# Nanobody substitutions against a SpoIIAA-like protein

The target is a SpoIIAA-like protein from Maricaulis.

Target sequence: MAPKTCDILVDPAKQIALIDVFGAATIPCLMQAFGELGDHADWDPGFDIMILIGDAPGLESFTLATMEELQAFMRPWNQANRTGARPRTAFVCPDDLKRVIAELWAAMNSPDHWPVEIGVFVTRRQAASWLAQAPL

Starting nanobody, numbered sequentially rather than by an antibody scheme: EVQVVESGGGLVQPGGSLRLSCAASGFSSGFSLYDIGWYRQAPGNQHERVAIIYDTGGTSYPDSVKGRFTISRDNAKNTGYLQMNSLKSEDTAVYYCAARDAEYDDRTYWGQGTQVTVSS

Modelled complex:
Amino acid sequence: MAPKTCDILVDPAKQIALIDVFGAATIPCLMQAFGELGDHADWDPGFDIMILIGDAPGLESFTLATMEELQAFMRPWNQANRTGARPRTAFVCPDDLKRVIAELWAAMNSPDHWPVEIGVFVTRRQAASWLAQAPL
Amino acid sequence: EVQVVESGGGLVQPGGSLRLSCAASGFSSGFSLYDIGWYRQAPGNQHERVAIIYDTGGTSYPDSVKGRFTISRDNAKNTGYLQMNSLKSEDTAVYYCAARDAEYDDRTYWGQGTQVTVSS
Repeated sequence: MAPKTCDILVDPAKQIALIDVFGAATIPCLMQAFGELGDHADWDPGFDIMILIGDAPGLESFTLATMEELQAFMRPWNQANRTGARPRTAFVCPDDLKRVIAELWAAMNSPDHWPVEIGVFVTRRQAASWLAQAPL
Repeated sequence: EVQVVESGGGLVQPGGSLRLSCAASGFSSGFSLYDIGWYRQAPGNQHERVAIIYDTGGTSYPDSVKGRFTISRDNAKNTGYLQMNSLKSEDTAVYYCAARDAEYDDRTYWGQGTQVTVSS
């Protein structure tokens, strides 16, 4: 079995779920992580999500087709698992190229077609500050 | 500069136990603001993360070690621990402690490693 490359931590006190991508960022890894999150005992559909990309390889190789494949998975997942008023997902991407990819993802998934507000940040501190702000 | 030093490795028989320690120093913002992870590498393999304890206290493990390995931390002593029980020959590897800044730069600081050998 291939080594696990994503970990999940749910923090009910902060109402945030963390997805820690510590290995290769592949479609199967990301799908598995969201599947595990949706089944997590402490998960609440109103929680925000923070995704740590860090040094994870693979994201820079995503294509439009790759993003469309992930979108086809994430759309029903979000409908089933994110029913809070204004849930937010924050990406932490220190690397410039990976951050461009994350920003493209955010643009493809605008609020008009997607119930989740997406933010892209360089540091975990910036993401945490954004998630601590009241929703608009 | 943040430094981490592993200790507690050694030779143990299958089914045995070891406790690894990760002593950390040199923090600008405090040990409690770091995630502590344990990784292992056997010859010819990539690093595998076998345990993580986040700055919040939450933990995670891959299925290969879940139920056998336990990560913990003592923030007052700037030390992380990995308790390894029911050891198997496939657990033989060099084990590395990694401290990752959870607030500012997300940088990871690695120790030099400690050898764990599980052999009859």

All structures and binding effects described here are computed predictions, not measurements.

## Trial 1

What does I52S+A102Y do to the starting binder, whose I52 (CDR2) grazes target D7 and whose A102 (CDR3) grazes target R124?

Predicted affinity falls sharply, and the starting design remains the current lead. No reliable pose emerges, so contacts cannot explain the loss, and neither substitution can be singled out.

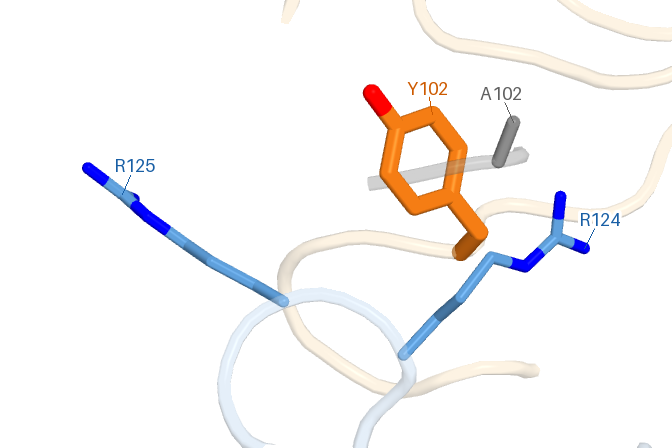
A102Y near target R124 and R125, with the old side chain gray, the new one orange and target residues blue. Dashes in these pictures mark polar contacts in a single prediction; the discussion ignores those that don't recur across predictions.

## Trial 2

Binder Y54, in CDR2, lies against target L9, L18 and D20 and hydrogen-bonds to D20. What happens when Y54F removes its hydroxyl?

The substitution is predicted to be harmless, but is not adopted. Phenylalanine loses the hydrogen bond and keeps the packing, suggesting that the ring matters more than the hydroxyl.

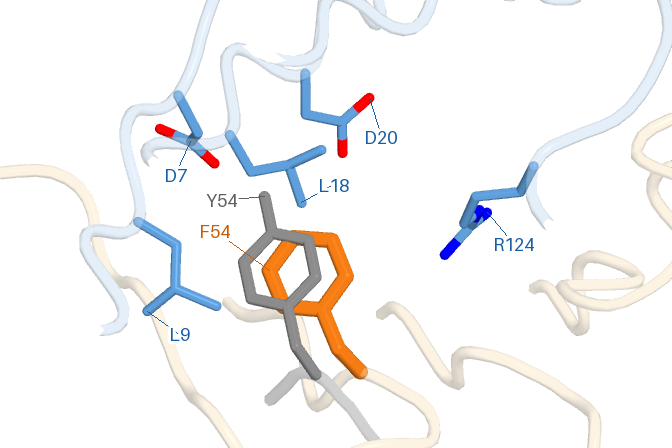
Y54F beside target L9, L18 and D20.

## Trial 3

In CDR3, E103 forms a salt bridge with target R125, and D106 forms one with target R124. How does E103D+D106N fare?

This variant is a better predicted binder and becomes the current lead. The shorter D103 keeps the salt bridge, adding packing and a backbone-to-backbone hydrogen bond with R125. N106 trades its salt bridge for contact with target P94. The loop may fit more closely, though neither substitution can be credited alone.

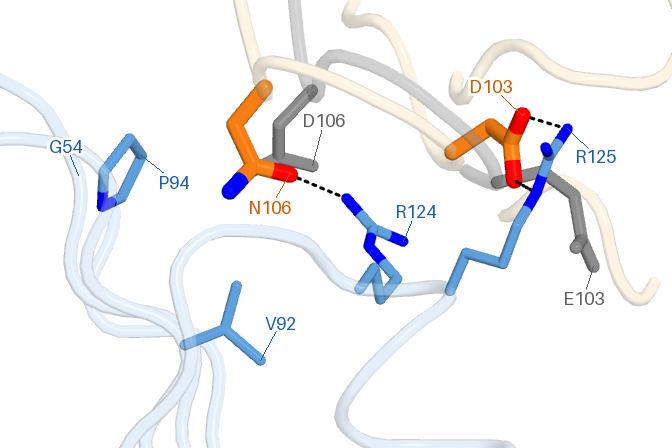
E103D+D106N near target P94, R124 and R125.

## Trial 4

Binder S60, in CDR2, touches target D7 and hydrogen-bonds to it. What is the effect of S60V?

Predicted affinity increases, and V60 is carried forward. Valine gives up the hydrogen bond but touches both D7 and L9 of the target, while framework Y39 gains contact with target F22. Nonpolar contact with the leucine plausibly contributes.

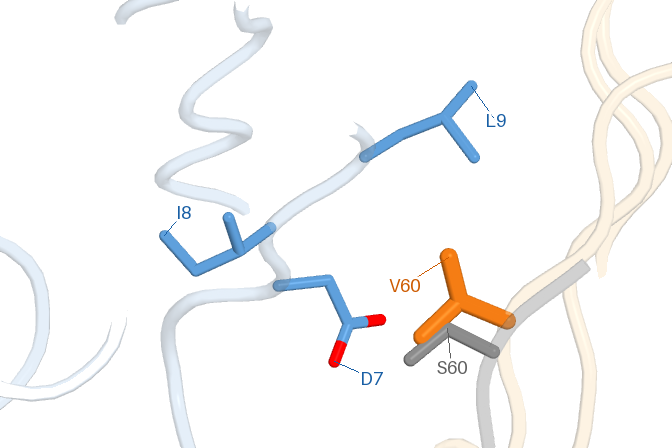
S60V beside target D7, I8 and L9.

## Trial 5

What if Y54R places a positive charge where the binder's tyrosine meets target L9, L18 and D20?

The result is a far poorer predicted binder, so Y54 stays. There is no dependable pose to inspect, but a flexible, charged side chain probably suits the two leucines less well than an aromatic ring.

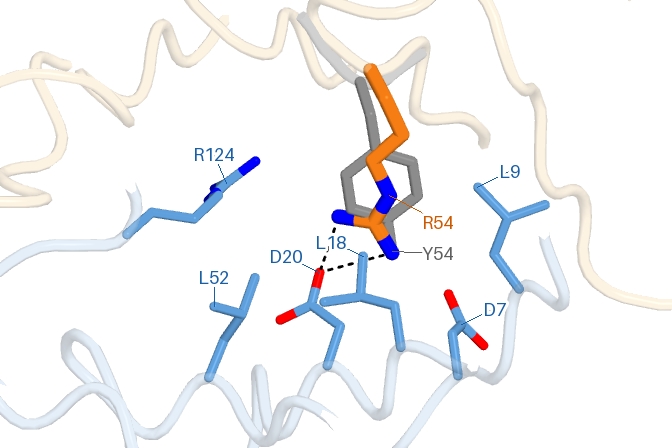
Y54R near target L9, L18 and D20.

## Trial 6

D105, in CDR3, has no persistent contact with the target. How does D105P affect the design?

Predicted affinity rises, and P105 joins the current lead. Proline settles against target L52, I53, V92 and P94, while binder D103 gains contact with target T123 and hydrogen bonds to the backbone of R124 and R125. The ring likely suits this hydrophobic patch better than a carboxylate does, and may also steady the loop.

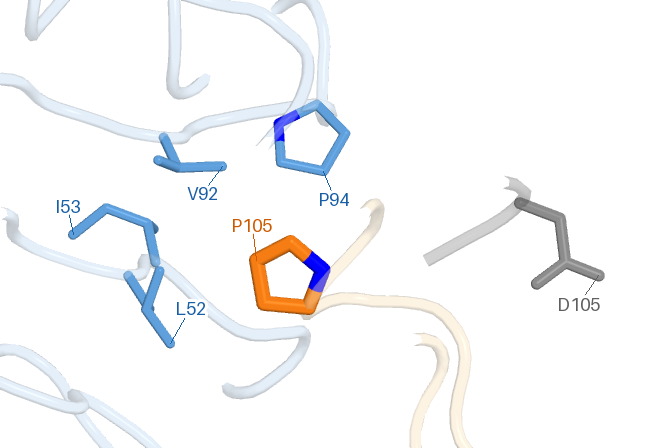
D105P near target L52, I53, V92 and P94, with the old binder laid onto the new pose.

## Trial 7

Binder N106 now rests against target D55 and P94. What comes of restoring its charge with N106D?

Predicted affinity is essentially unchanged, and N106 stays. Aspartate keeps both contacts and adds target G54, without recovering its earlier salt bridge. These similarly sized residues appear interchangeable here.

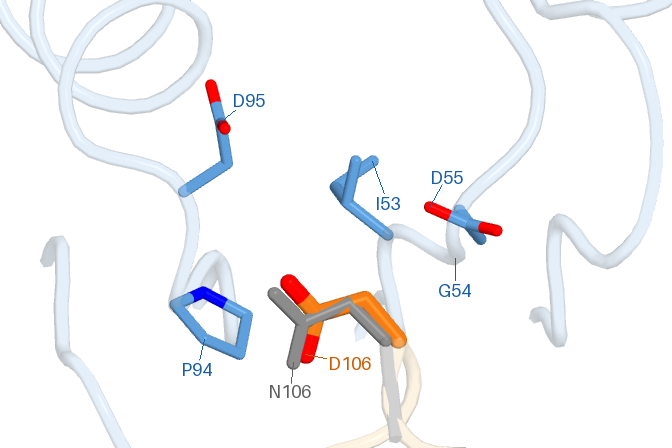
N106D beside target G54, D55 and P94.

## Trial 8

Binder D103 touches target T123, hydrogen-bonds to the backbone of R124 and R125, and pairs with R125's charge. Binder P105 covers the hydrophobic patch. What does D103M+P105W do?

The pair is predicted to be harmful and is dropped. M103 retains only packing against R125, and W105 merely brushes target P94. Binder Y104 and N106 also lose target T123 and D55, respectively. Lost polar bonds, poorly fitting bulk or both could be responsible.

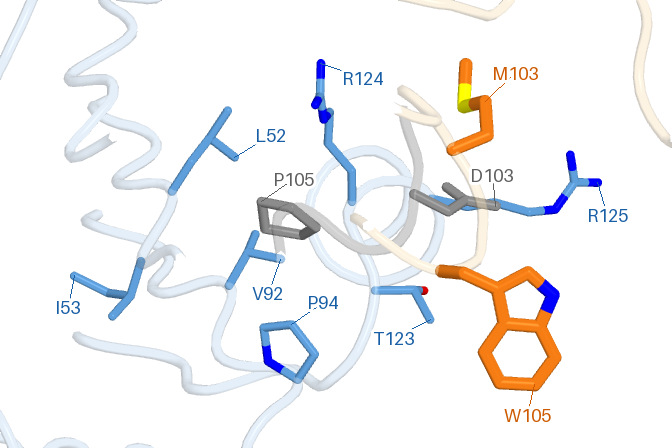
D103M+P105W near target L52, V92, P94, R124 and R125.

## Trial 9

Y104, in CDR3, lies against target P94, V122 and T123. How does the design respond to Y104K?

Predicted affinity holds about level, and the current lead keeps Y104. Lysine touches only T123, and binder P105 loses target L52 and I53. Gains elsewhere may compensate: binder D103 adds a hydrogen bond to target R124's backbone, and binder N106 reaches target G54.

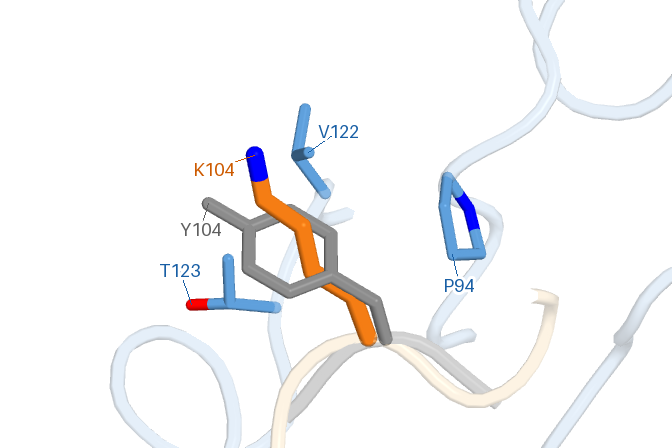
Y104K beside target P94, V122 and T123.

## Trial 10

What follows from N106W, which enlarges the binder residue touching target D55 and P94?

Predicted affinity decreases, so N106 is retained. Tryptophan touches only P94. Binder A102 gains a backbone hydrogen bond to target R124, but D103 loses its own, and binder Y39 and P105 lose target F22 and L52, respectively. The large ring seems to disturb how the binder sits.

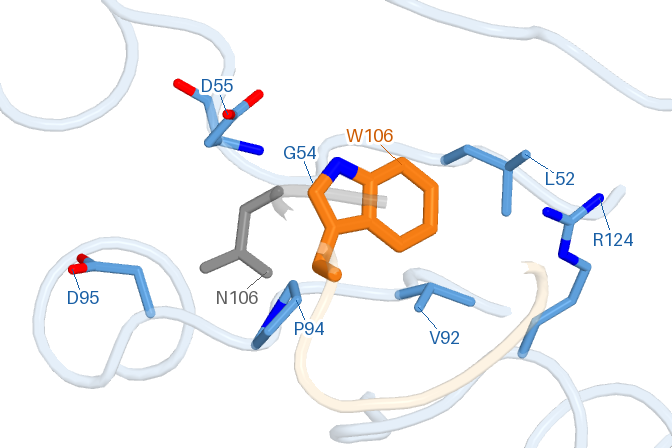
N106W near target L52, D55, P94 and R124.

## Trial 11

G30, in CDR1, makes no lasting target contact. What does G30P change?

It is predicted to be harmless and is not kept. Proline makes no lasting contact either, probably because this position lies outside the interface.

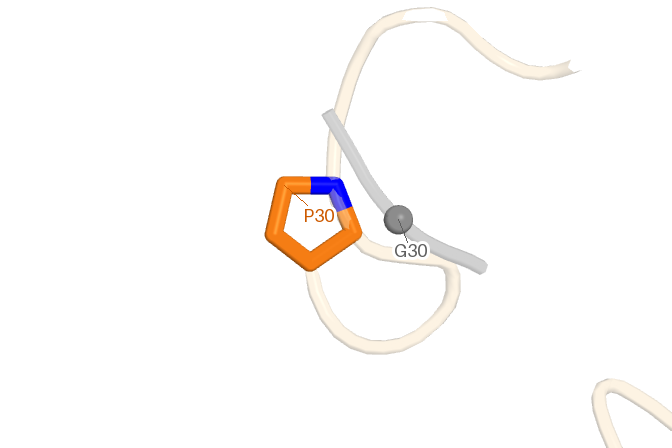
G30P, with no target residue close enough to draw.

## Trial 12

Binder D103 engages target T123 through R125, with backbone hydrogen bonds and a salt bridge to R125. What happens when D103N removes its charge?

Predicted affinity barely moves, and D103 stays. Asparagine keeps the packing and hydrogen-bonds to the backbone of R124 and R125. The R125 salt bridge disappears, as does one between binder D35 and target R124, suggesting that backbone bonding matters more here than charge.

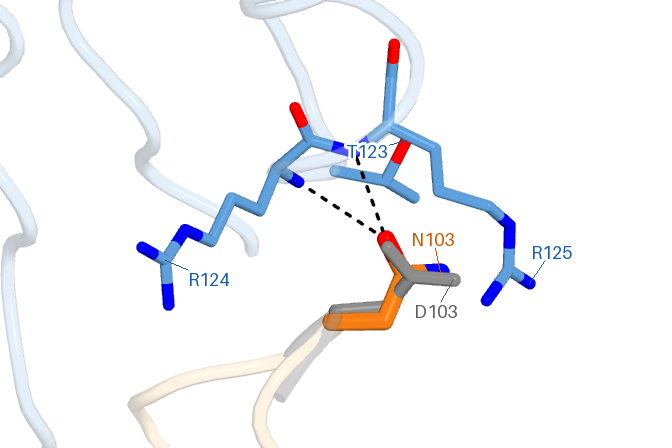
D103N beside target T123, R124 and R125.

## Trial 13

S28, in CDR1, has no stable target contact, while binder N106 touches target D55 and P94. How does S28T+N106D compare with the current lead?

It is a comparable predicted binder and is set aside. T28 finds no steady partner, and D106 again adds target G54, consistent with N106D alone.

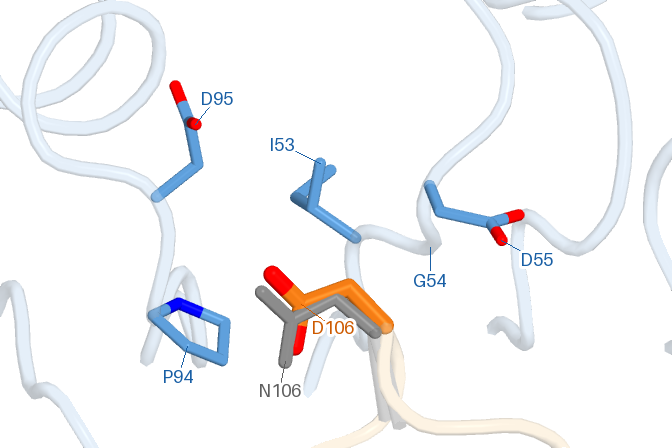
N106D near target G54, D55 and P94.

## Trial 14

What about D103E, which lengthens the binder's acidic side chain alongside target T123, R124 and R125?

Predicted affinity stays much the same, so the current lead stands. Glutamate preserves the backbone bonds and the R125 salt bridge, and hydrogen-bonds to T123. There appears to be room for either length.

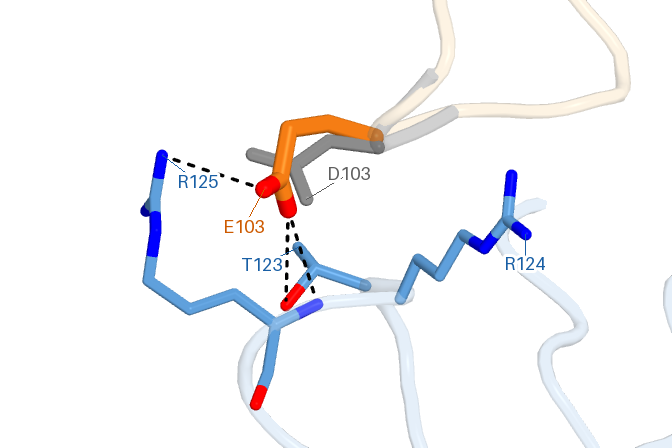
D103E beside target T123, R124 and R125.

## Trial 15

Binder A102 only skims target R124, next to D103's contacts with target T123 through R125. What does A102G+D103E bring?

The pair is predicted to be harmless, and neither substitution is carried forward. G102 makes a backbone hydrogen bond to R124, E103 keeps aspartate's contacts and hydrogen-bonds to T123, and binder N106 reaches target G54. The contacts do not explain why these additions yield no gain.

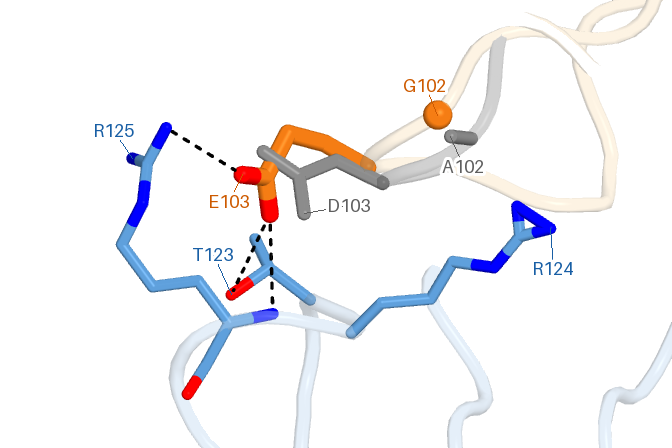
A102G+D103E near target T123, R124 and R125.

## Trial 16

Binder D103 meets target T123 through R125, and binder N106 meets target D55 and P94. What if D103E+N106D restores both starting residues?

Predicted affinity is about equal, leaving the current lead in place. E103 keeps the backbone bonds and salt bridge, while D106 adds target G54 but sits near the like charge of target D55. The advantage seen in trial 3 apparently fades once V60 and P105 are present.

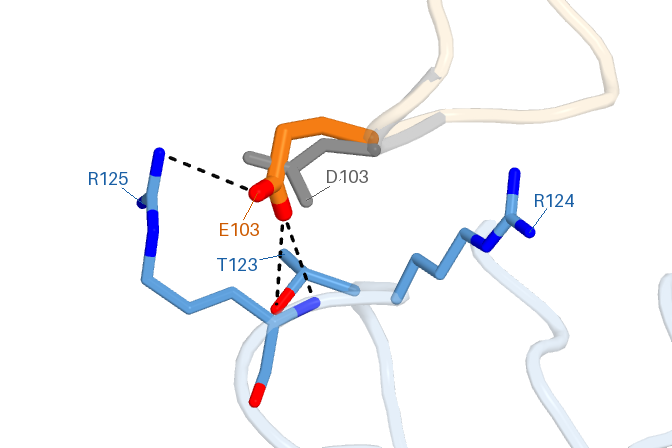
D103E near target T123, R124 and R125.

## Trial 17

Binder V60 touches target D7 and L9. How does V60T, which keeps the branched shape but introduces a hydroxyl, perform?

Predicted affinity hardly changes, and V60 remains. Threonine hydrogen-bonds to D7, as serine did, while still touching L9. Reaching that leucine may be what separates both branched residues from serine.

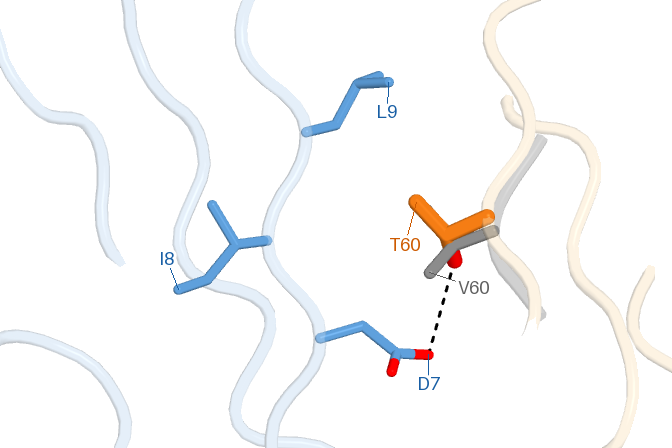
V60T beside target D7, I8 and L9.

## Trial 18

Binder Y54 still lies against target L9, L18 and D20, hydrogen-bonding to D20. What does Y54R do with P105 present?

Predicted affinity falls, and tyrosine is kept. Arginine touches the same residues and forms a salt bridge with D20. Binder A102 and D103 gain hydrogen bonds to target R124 and N106 reaches target G54, but binder D35 loses its R124 salt bridge. The new charge pair probably cannot replace an aromatic face against the leucines.

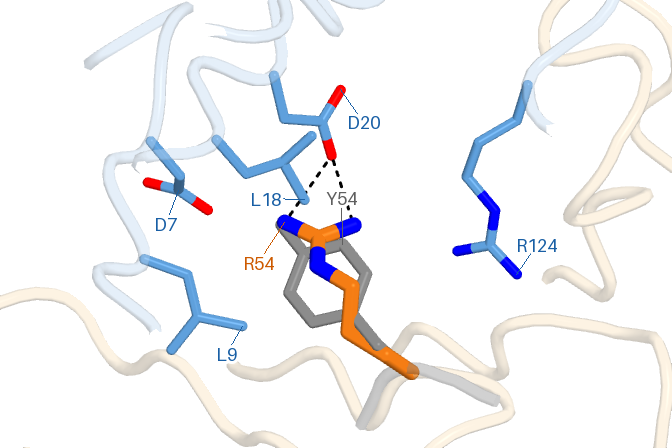
Y54R near target L9, L18, D20 and R124.

## Which design ranks highest, and what does this target want?

The design from trial 6, carrying S60V+E103D+D105P+D106N, ranks highest. It is a far better predicted binder than the start, with a confidently modelled interface.

Final sequence: EVQVVESGGGLVQPGGSLRLSCAASGFSSGFSLYDIGWYRQAPGNQHERVAIIYDTGGTVYPDSVKGRFTISRDNAKNTGYLQMNSLKSEDTAVYYCAARDADYPNRTYWGQGTQVTVSS

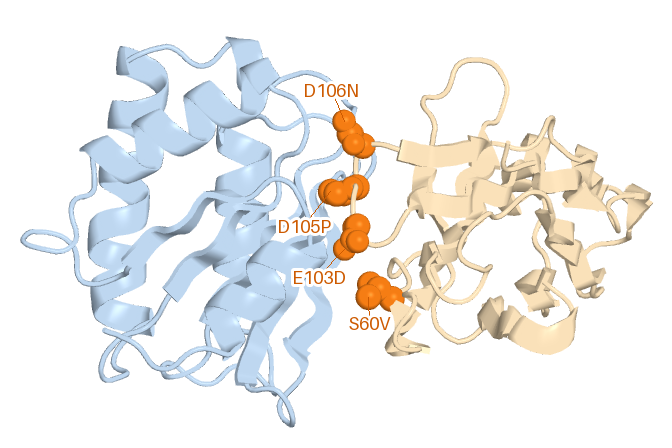
The final complex, with the target pale blue, the binder pale orange and side chains that differ from the start as orange spheres.

The predictions favor covering two nonpolar areas of the target. Around target L9 and L18, they favor an aromatic ring at binder position 54 and a small branched residue, valine or threonine, at 60. At target L52, I53, V92 and P94, they favor proline at binder position 105.

Binder position 103 suits a polar side chain that hydrogen-bonds to the target backbone around R124 and R125, with aspartate, glutamate and asparagine performing alike. Position 106 suits compact asparagine or aspartate, and 104 accepts tyrosine or lysine.

Modelled salt bridges complete the interface: binder R49 with target D7 and D20, binder R100 with target D20, and binder D35 and D55 with target R124. These binder positions are never varied, so their importance is untested.

The predictions disfavor arginine at 54, tryptophan at 106, and the combinations I52S+A102Y and D103M+P105W. Overall, they favor well-fitting packing and backbone hydrogen bonds over added bulk or an extra charge pair.